Interviewer: What surface does this binder cover?

Designer: A patch of strands and neighbouring loops on SfaS, the S-fimbrial adhesin of Escherichia coli. The 64-residue minibinder lays two helices across it. All structures and outcomes here are computed, not measured.

Interviewer: The target sequence is: VDTTITVTGNVLQRTCNVPGNVDVSLGNLYVSDFPNAGSGSPWVNFDLSLTGCQNMNTVRATFSGTADGQTYYANTGNAGGIKIEIQDRDGSNASYHNGMFKTLNVQNNNATFNLKARAVSKGQVTPGNISSVITVTYTYA

The starting binder is: MSEELRELDEAFFSFQMFLRREIDRLHASGAISEEEAKELERIKKRASIIFFRKLAELEKEENQ

Computed backbone of the complex, before any changes:
């Protein structure tokens, strides 16, 4: 009769499941929607929903991209006179321009960043497409 | 967010990262038990809840 030894354990990650590519469409916009520098398109809401956050208490999202001025991102599409704005949708309207961050406590193994985006005129808007790539990097504690 | 609140957020988050690393290091070395590590993690979690909720409240007050 043999003796059996069974060794068990778990190897875990201290990271969440993060969203992949999140496409935010501003829809069709018209030059007449931008009568002045500073005119903005309607806000479009979007969320970054992190799940599987069992092994940390807080998550920080840090935003980066090509800046256009102090608080905007550059349009890399061919529409002229357009810059991109991303803000918090939690009541503060904090700007999430290049280098900015938001920290959330994990709740129910989840963390959701509620955000909004729009196009803003720099003056003299011309037709074309809008494209801007923003990278979000997550740090866990 | 004002510069002051942003600095506080960054400092406390850095402290949370430090605590995470030290708890893990002490547990891996055997200097603390699994139960002691879990207790420290619970304390760390409570601290982060209190701090970041208060910070969020202060940020909203600044923006009103």

The first replacement is S48A, at a helix 2 serine that hydrogen-bonds to target Asn105. Is this variant predicted to be the better binder?

Designer: Yes, predicted better, so it is kept. Ala48 only grazes target Asn57, Thr58 and Asn105, while binder Ile49 now rests against Asn105. A small, helix-favoring side chain may be worth more here than the hydroxyl's bond.

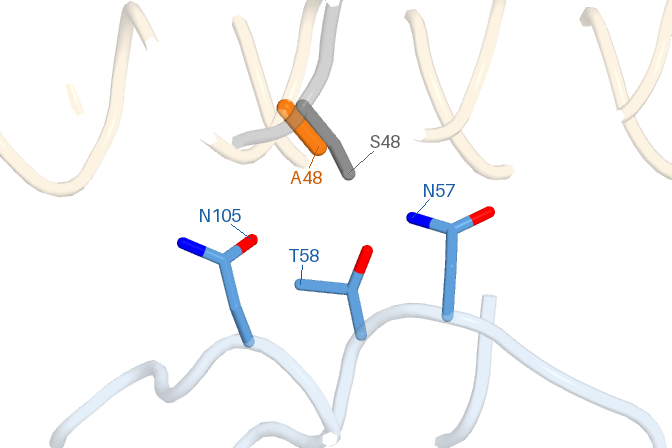
S48A beside target Asn57, Thr58 and Asn105, with the old side chain gray, the new one orange and target residues blue. The close-ups each come from a single predicted structure, whose polar contacts are dashed; the text goes by what most predictions agree on, which may be fewer bonds.

Interviewer: Binder Asp9 touches target Phe101 and bonds to Thr103; binder Asn63 bonds to target Ser92's backbone. How would D9S with N63Y change the interaction?

Designer: It is expected to weaken it, so both are dropped. Ser9 keeps the Phe101 contact but loses the bond, and Tyr63 lies against target Ser92, Asn93 and Ala94 without bonding. The lost hydrogen bonds may explain it.

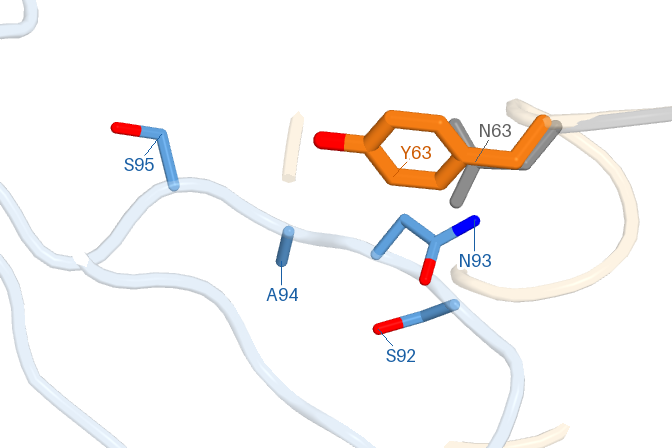
N63Y beside target Ser92, Asn93, Ala94 and Ser95.

Interviewer: Binder Phe52 rests on target Thr58 and Thr103, and binder Glu59 on target Ser92. Is F52Y with E59A a downgrade from the best design so far?

Designer: No, a slight predicted upgrade, and both stay. Tyr52 also reaches target Asn105, while Ala59 just brushes Ser92. Either the added reach or the removed charge could help.

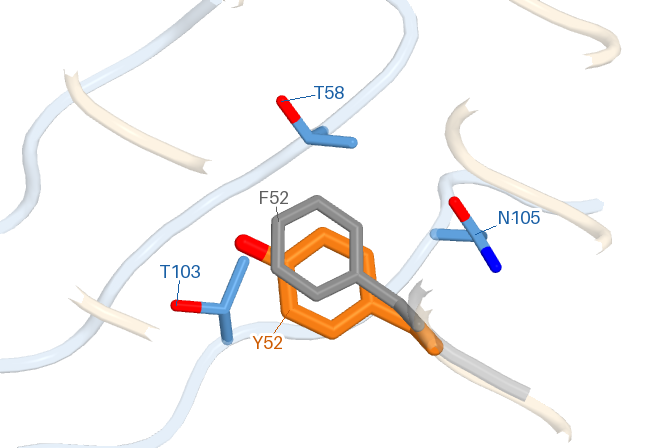
F52Y beside target Thr58, Thr103 and Asn105.

Interviewer: Binder Phe15 has no stable contact. Binder Arg20 touches target Arg14 and Ala141 and bonds to Tyr140's backbone. Are F15L and R20M predicted to strengthen or weaken binding?

Designer: Neither; predicted binding stays about the same, and they are set aside. Met20 keeps both packing contacts without the like charge, but binder Glu41 loses its salt bridge to Arg14, perhaps cancelling the relief.

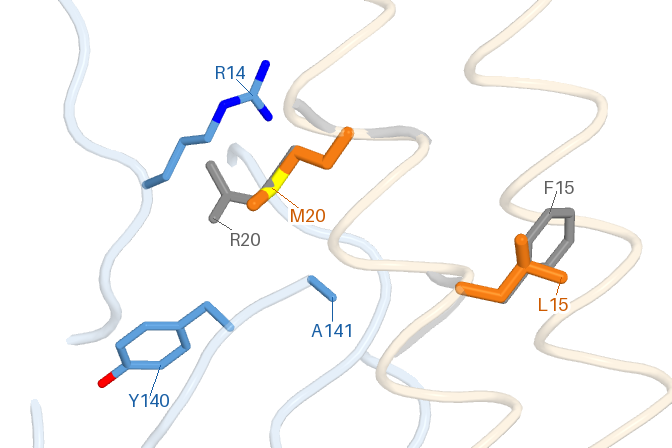
R20M and F15L, with target Arg14, Tyr140 and Ala141.

Interviewer: Binder Arg6 bonds to the backbones of target Ser95 and Phe101. Binder Gln16 and Lys45 contact target Asn57, and binder Tyr52 covers target Thr58, Thr103 and Asn105. R6E, Q16M, K45R and Y52F would impair recognition. True?

Designer: True, severely in the prediction, so none stays. Glu6 loses both backbone bonds and Met16 its bond to Asn57. Arg45 adds one to target Val106's backbone, and Phe52 keeps its contacts. Glutamate cannot donate hydrogen bonds as arginine does, a plausible cause among several.

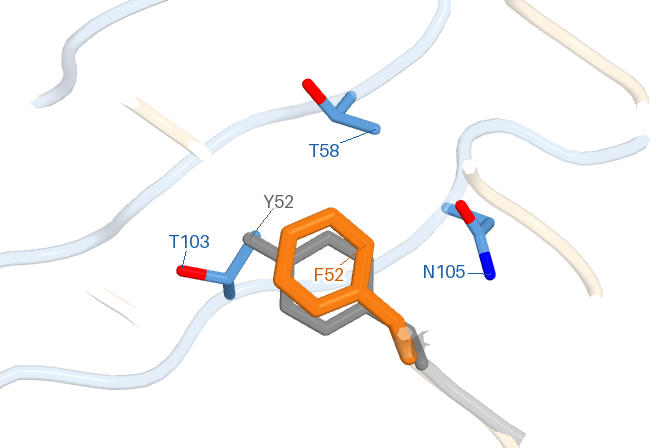
Y52F beside target Thr58, Thr103 and Asn105.

Interviewer: R6I replaces that same arginine, and N63H an asparagine now bonded to target Gly91's backbone. Is this variant predicted to be the better binder?

Designer: No, predicted far worse, and it is discarded. Ile6 leans on target Met100 and Phe101, and His63 on target Ser92, but their backbone bonds are gone. Packing alone seems a poor substitute.

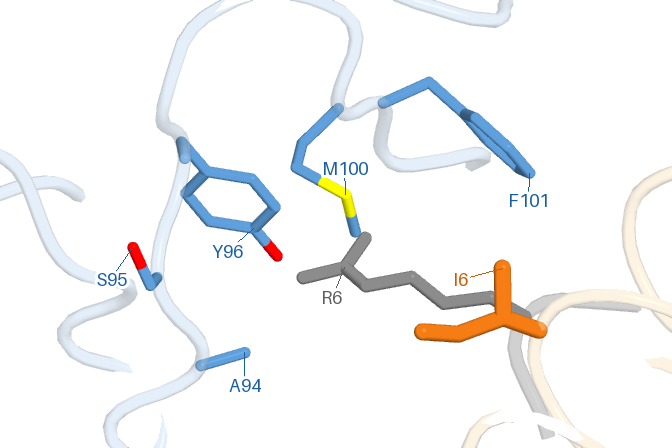
R6I beside target Ser95, Met100 and Phe101.

Interviewer: Binder Arg20 sits by target Arg14, binder Glu41 forms a salt bridge with it, and binder His27 and Lys54 have no lasting contacts. How would R20M, H27Q, E41R and K54R change the interaction?

Designer: They are predicted to strengthen it, and all four carry forward. Met20 lies against target Arg14 and Ala141, probably easing repulsion. Yet Arg41 trades a salt bridge for a like charge, so the contacts don't readily explain the gain.

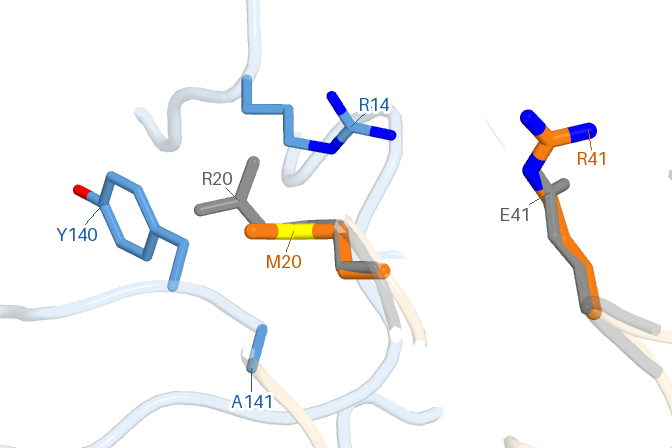
R20M and E41R, with target Arg14, Tyr140 and Ala141.

Interviewer: E34D shortens a helix 2 side chain with no regular target partner. Should it count as a downgrade?

Designer: No, essentially a lateral move in the prediction, and it isn't kept. Asp34 has the same charge and no partner either, which probably explains it.

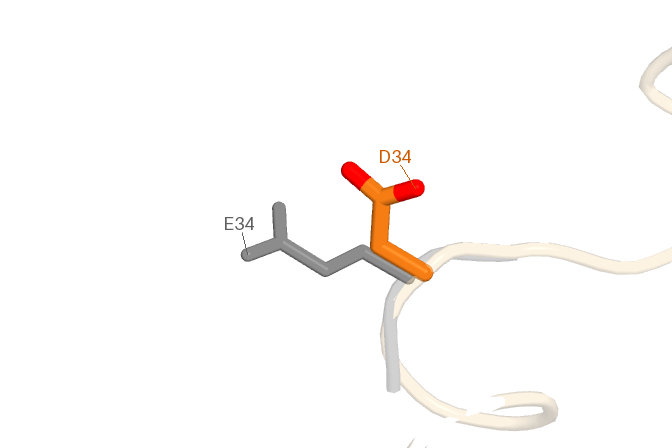
E34D, with no target residue near enough to draw.

Interviewer: E3K, Q27H and R54K alter positions off the interface, and A59E an alanine skimming target Ser92. Is binding predicted to strengthen or weaken?

Designer: Predicted to weaken, so all are dropped. Glu59 hardly reaches target Ser92 and Ala94, while binder Arg6 loses target Ser95 and binder Lys60 loses target Gly91. An acid may unsettle the fit along this loop, though this round doesn't isolate it.

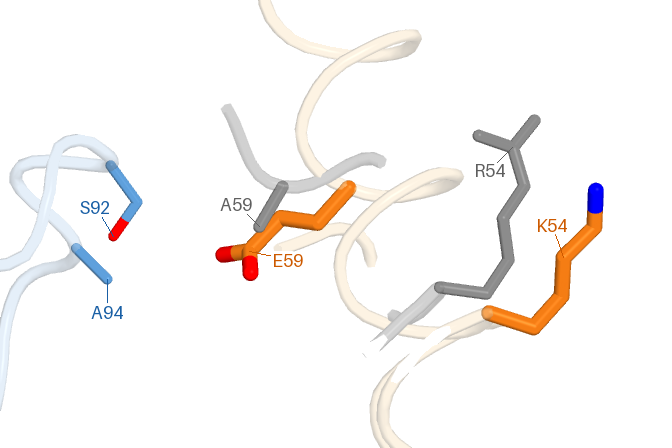
A59E and R54K, with target Ser92 and Ala94.

Interviewer: Binder Ala48 now bonds through its backbone to target Asn105, and binder Ala59 still skims target Ser92. A48G with A59D would impair recognition. True?

Designer: True, and the predicted loss is large, so both alanines remain. Gly48 keeps the bond and Asp59 only grazes Ser92, but those Ser95 and Gly91 contacts vanish again. The acid is a suspect; glycine might also loosen the helix.

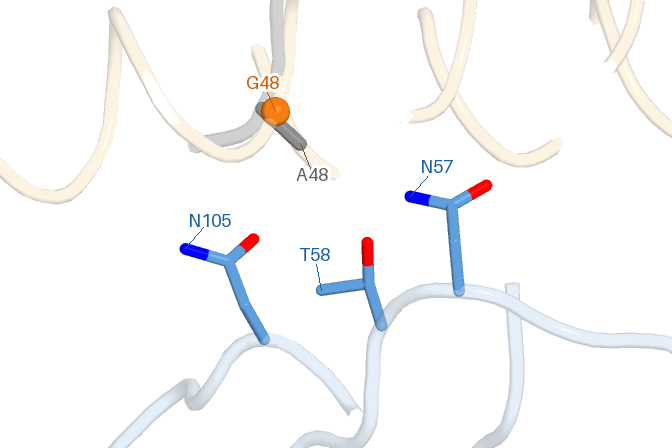
A48G beside target Asn57, Thr58 and Asn105.

Interviewer: Binder Lys45 lies against target Asn57; binder Asn63 bonds to target Gly91 and touches Ser92 and Asn93. Is the K45R, N63S variant predicted to be better?

Designer: No, predicted worse, and it is dropped. Ser63 keeps the bond but loses Asn93. Arg45 bonds to target Val106's backbone, while binder Gln16 and Lys44 lose their bonds to Asn57. The larger arginine may disturb that cluster.

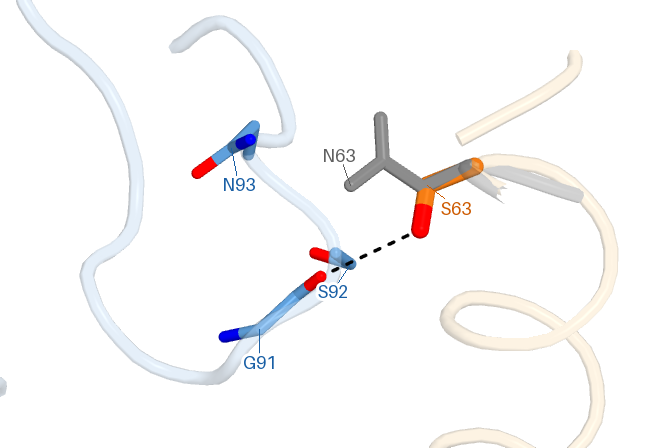
N63S beside target Gly91, Ser92 and Asn93.

Interviewer: Binder Phe13 spans target Thr58, Arg60, Thr103, Thr139, Tyr140 and Ala141. How would F13S, together with A59E beside target Ser92, change the interaction?

Designer: It is expected to weaken it greatly, so neither stays. Ser13 bonds to Arg60 and touches Thr103, and Glu59 bonds to Ser92 but approaches the like charge of target Asp88. New hydrogen bonds apparently cannot replace a ring covering several strands, though the acid may share the blame.

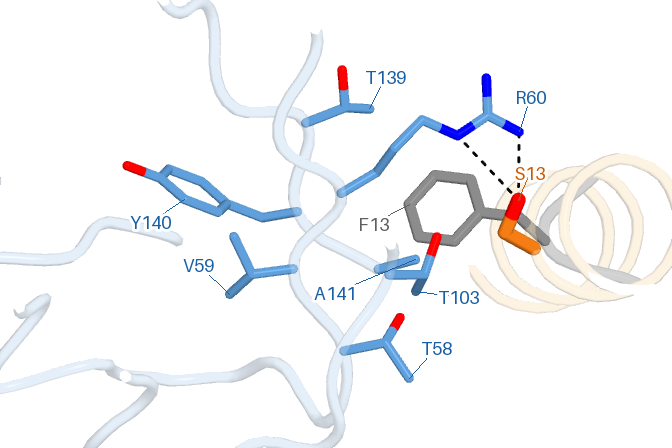
F13S beside target Thr58, Arg60, Thr103, Thr139, Tyr140 and Ala141.

Interviewer: S14A changes a serine without stable contacts, and A48G the alanine whose backbone bonds to target Asn105. Is this a downgrade?

Designer: No, a predicted lateral move, and it is set aside. Gly48 keeps the bond, which needs no side chain. That suggests A59D was the main trouble when it accompanied this glycine.

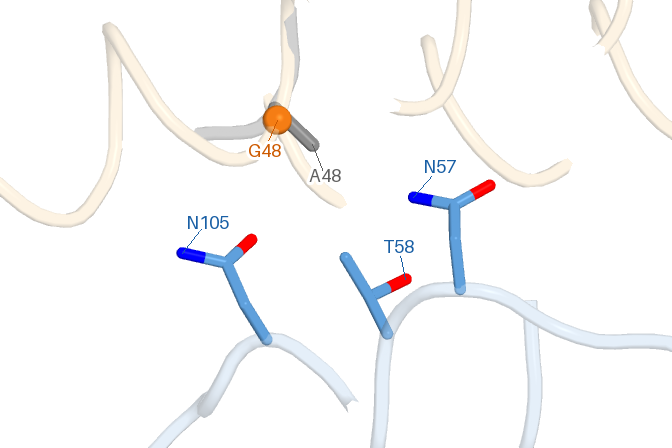
A48G with target Asn57, Thr58 and Asn105.

Interviewer: Binder Lys38 and Ala47, in helix 2, have no lasting hold on the target. Are K38A and A47S predicted to strengthen or weaken binding?

Designer: Predicted to strengthen it, and both join the best design so far. Neither new residue makes a stable contact, so the interface offers no explanation.

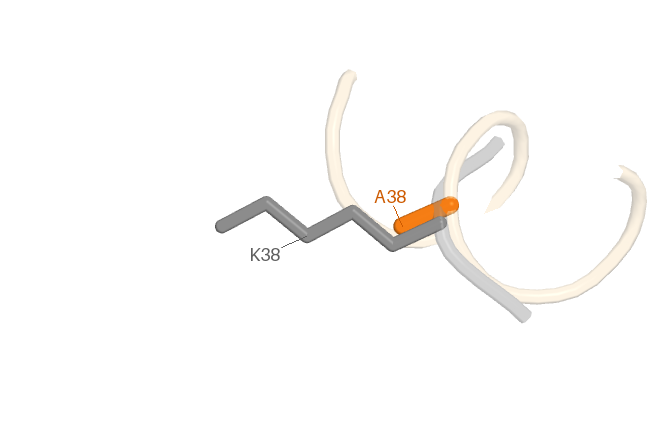
K38A, with no target residue near enough to draw.

Interviewer: Binder Tyr52 covers target Thr58 and Thr103, and binder Asn63 contacts target Gly91 and Ser92. Y52F with N63S would impair recognition. True?

Designer: Not true; modelled recognition stays steady, and the pair isn't adopted. Phe52 covers the same threonines and Ser63 keeps the Gly91 bond. The tyrosine hydroxyl looks dispensable, which hints that E59A drove the earlier slight gain. Likewise, K45R looks the likelier cause of the loss it shared with N63S.

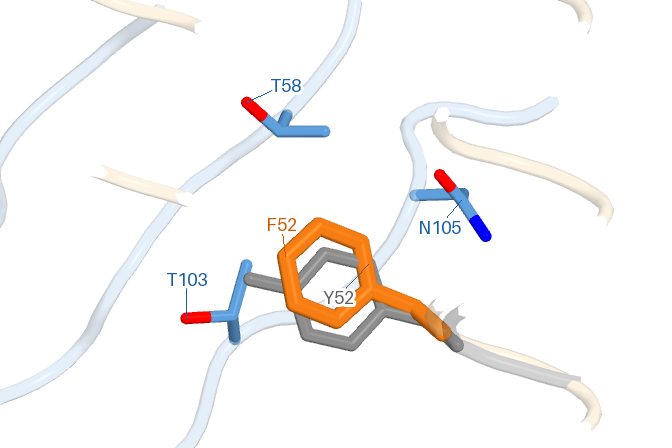
Y52F with target Thr58, Thr103 and Asn105.

Interviewer: Binder Ala56 has no regular partner, and binder Ala59 brushes target Ser92. Is the A56S, A59E variant predicted to be the better binder?

Designer: No, predicted worse, so it is dropped. Glu59 bonds to Ser92, but binder Lys60 leaves target Gly91 and binder Tyr52 leaves target Thr58. Again an acid here seems to cost more than it gains.

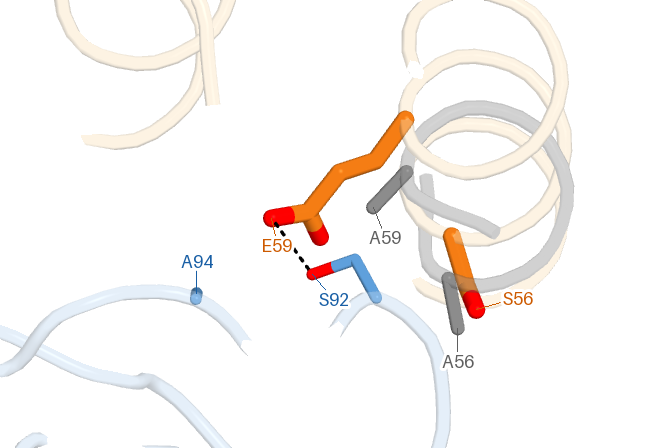
A59E and A56S, with target Ser92 and Ala94.

Interviewer: Binder Lys45 touches target Asn57, and binder Ala48 has its backbone bond to target Asn105. How would K45R with A48S change the interaction?

Designer: It would probably weaken it, though the prediction is uncertain, and neither is kept. Arg45 bonds to target Val106's backbone, and Ser48 to target Thr58 and Asn105. Polar groups must shed water to pair up, so these bonds may not repay their cost.

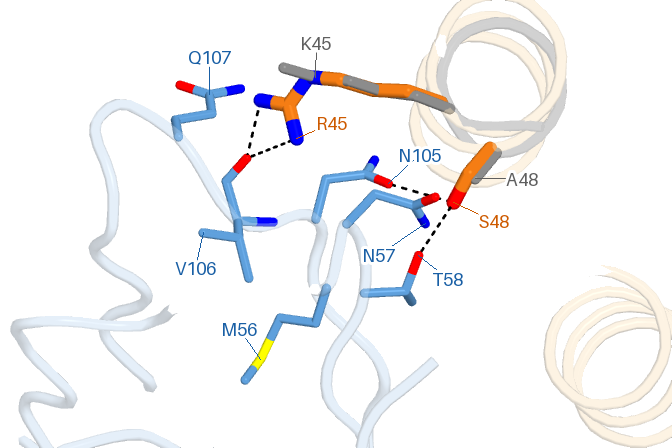
A48S and K45R, with target Asn57, Thr58, Asn105 and Val106.

Interviewer: Binder Phe13 covers the strands, binder Gln16 bonds to target Asn57, and binder Asp24 forms a salt bridge with target Arg14. Binder Asn63 bonds to target Gly91. Are F13N, Q16M, D24R and N63T a downgrade?

Designer: Yes, a large predicted downgrade, and all are dropped. Asn13 scarcely reaches target Arg60 and Ala141, Met16 trades its bond for contact with Ala141, and Arg24 faces a like charge. Thr63 keeps its bond. Lost ring packing and charge repulsion plausibly both contribute.

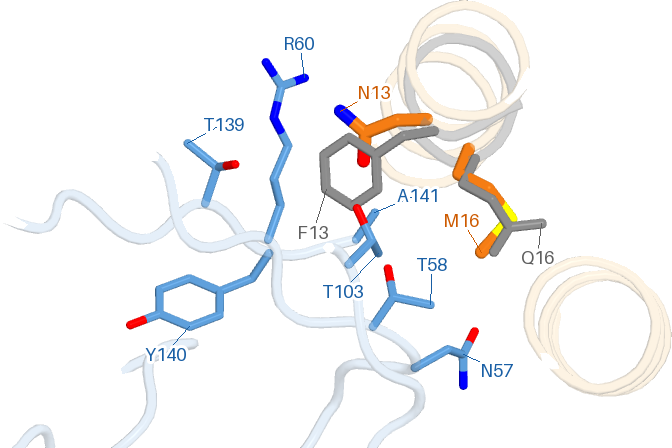
F13N and Q16M, with target Asn57, Thr58, Arg60, Thr103 and Ala141.

Interviewer: Which design is best overall?

Designer: The one carrying R20M, H27Q, K38A, E41R, A47S, S48A, F52Y, K54R and E59A. It is predicted to bind far better than the start, with a confidently modelled interface.

Its sequence is: MSEELRELDEAFFSFQMFLMREIDRLQASGAISEEEAAELRRIKKRSAIIFYRRLAELAKEENQ

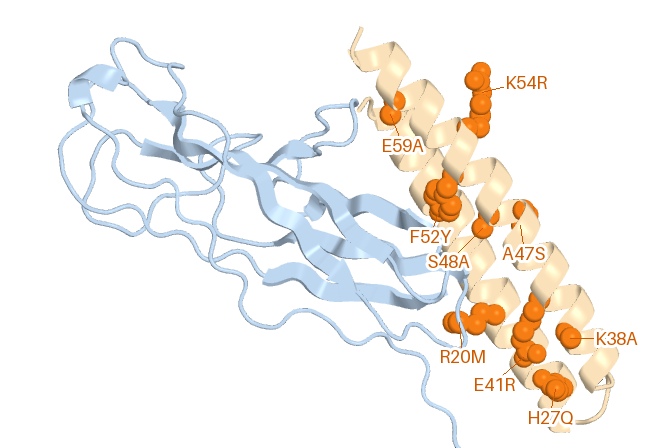
The final complex, with the target pale blue, the binder pale orange and side chains that differ from the start as orange spheres.

Interviewer: What does this target want from a binder?

Designer: The predictions favor aromatic rings over target Thr58 and Thr103: phenylalanine at binder position 13, and tyrosine or phenylalanine at 52. Around them they favor hydrogen bonds, from binder Arg6 to the target backbone, binder Asp9 to target Thr103, binder Gln16 and Lys44 to target Asn57, and a small polar residue at 63 to target Gly91. Beside target Arg14, the favored design places Met20 and Asp24, and tolerates Arg41.

Alanine suits binder positions 48 and 59. The predictions argue against acids at 59, small polar residues at 13, rings at 63, losing Arg6, and probably arginine at 45. Most of these preferences are inferred from grouped replacements, and an extra hydrogen bond is no guarantee of better predicted binding.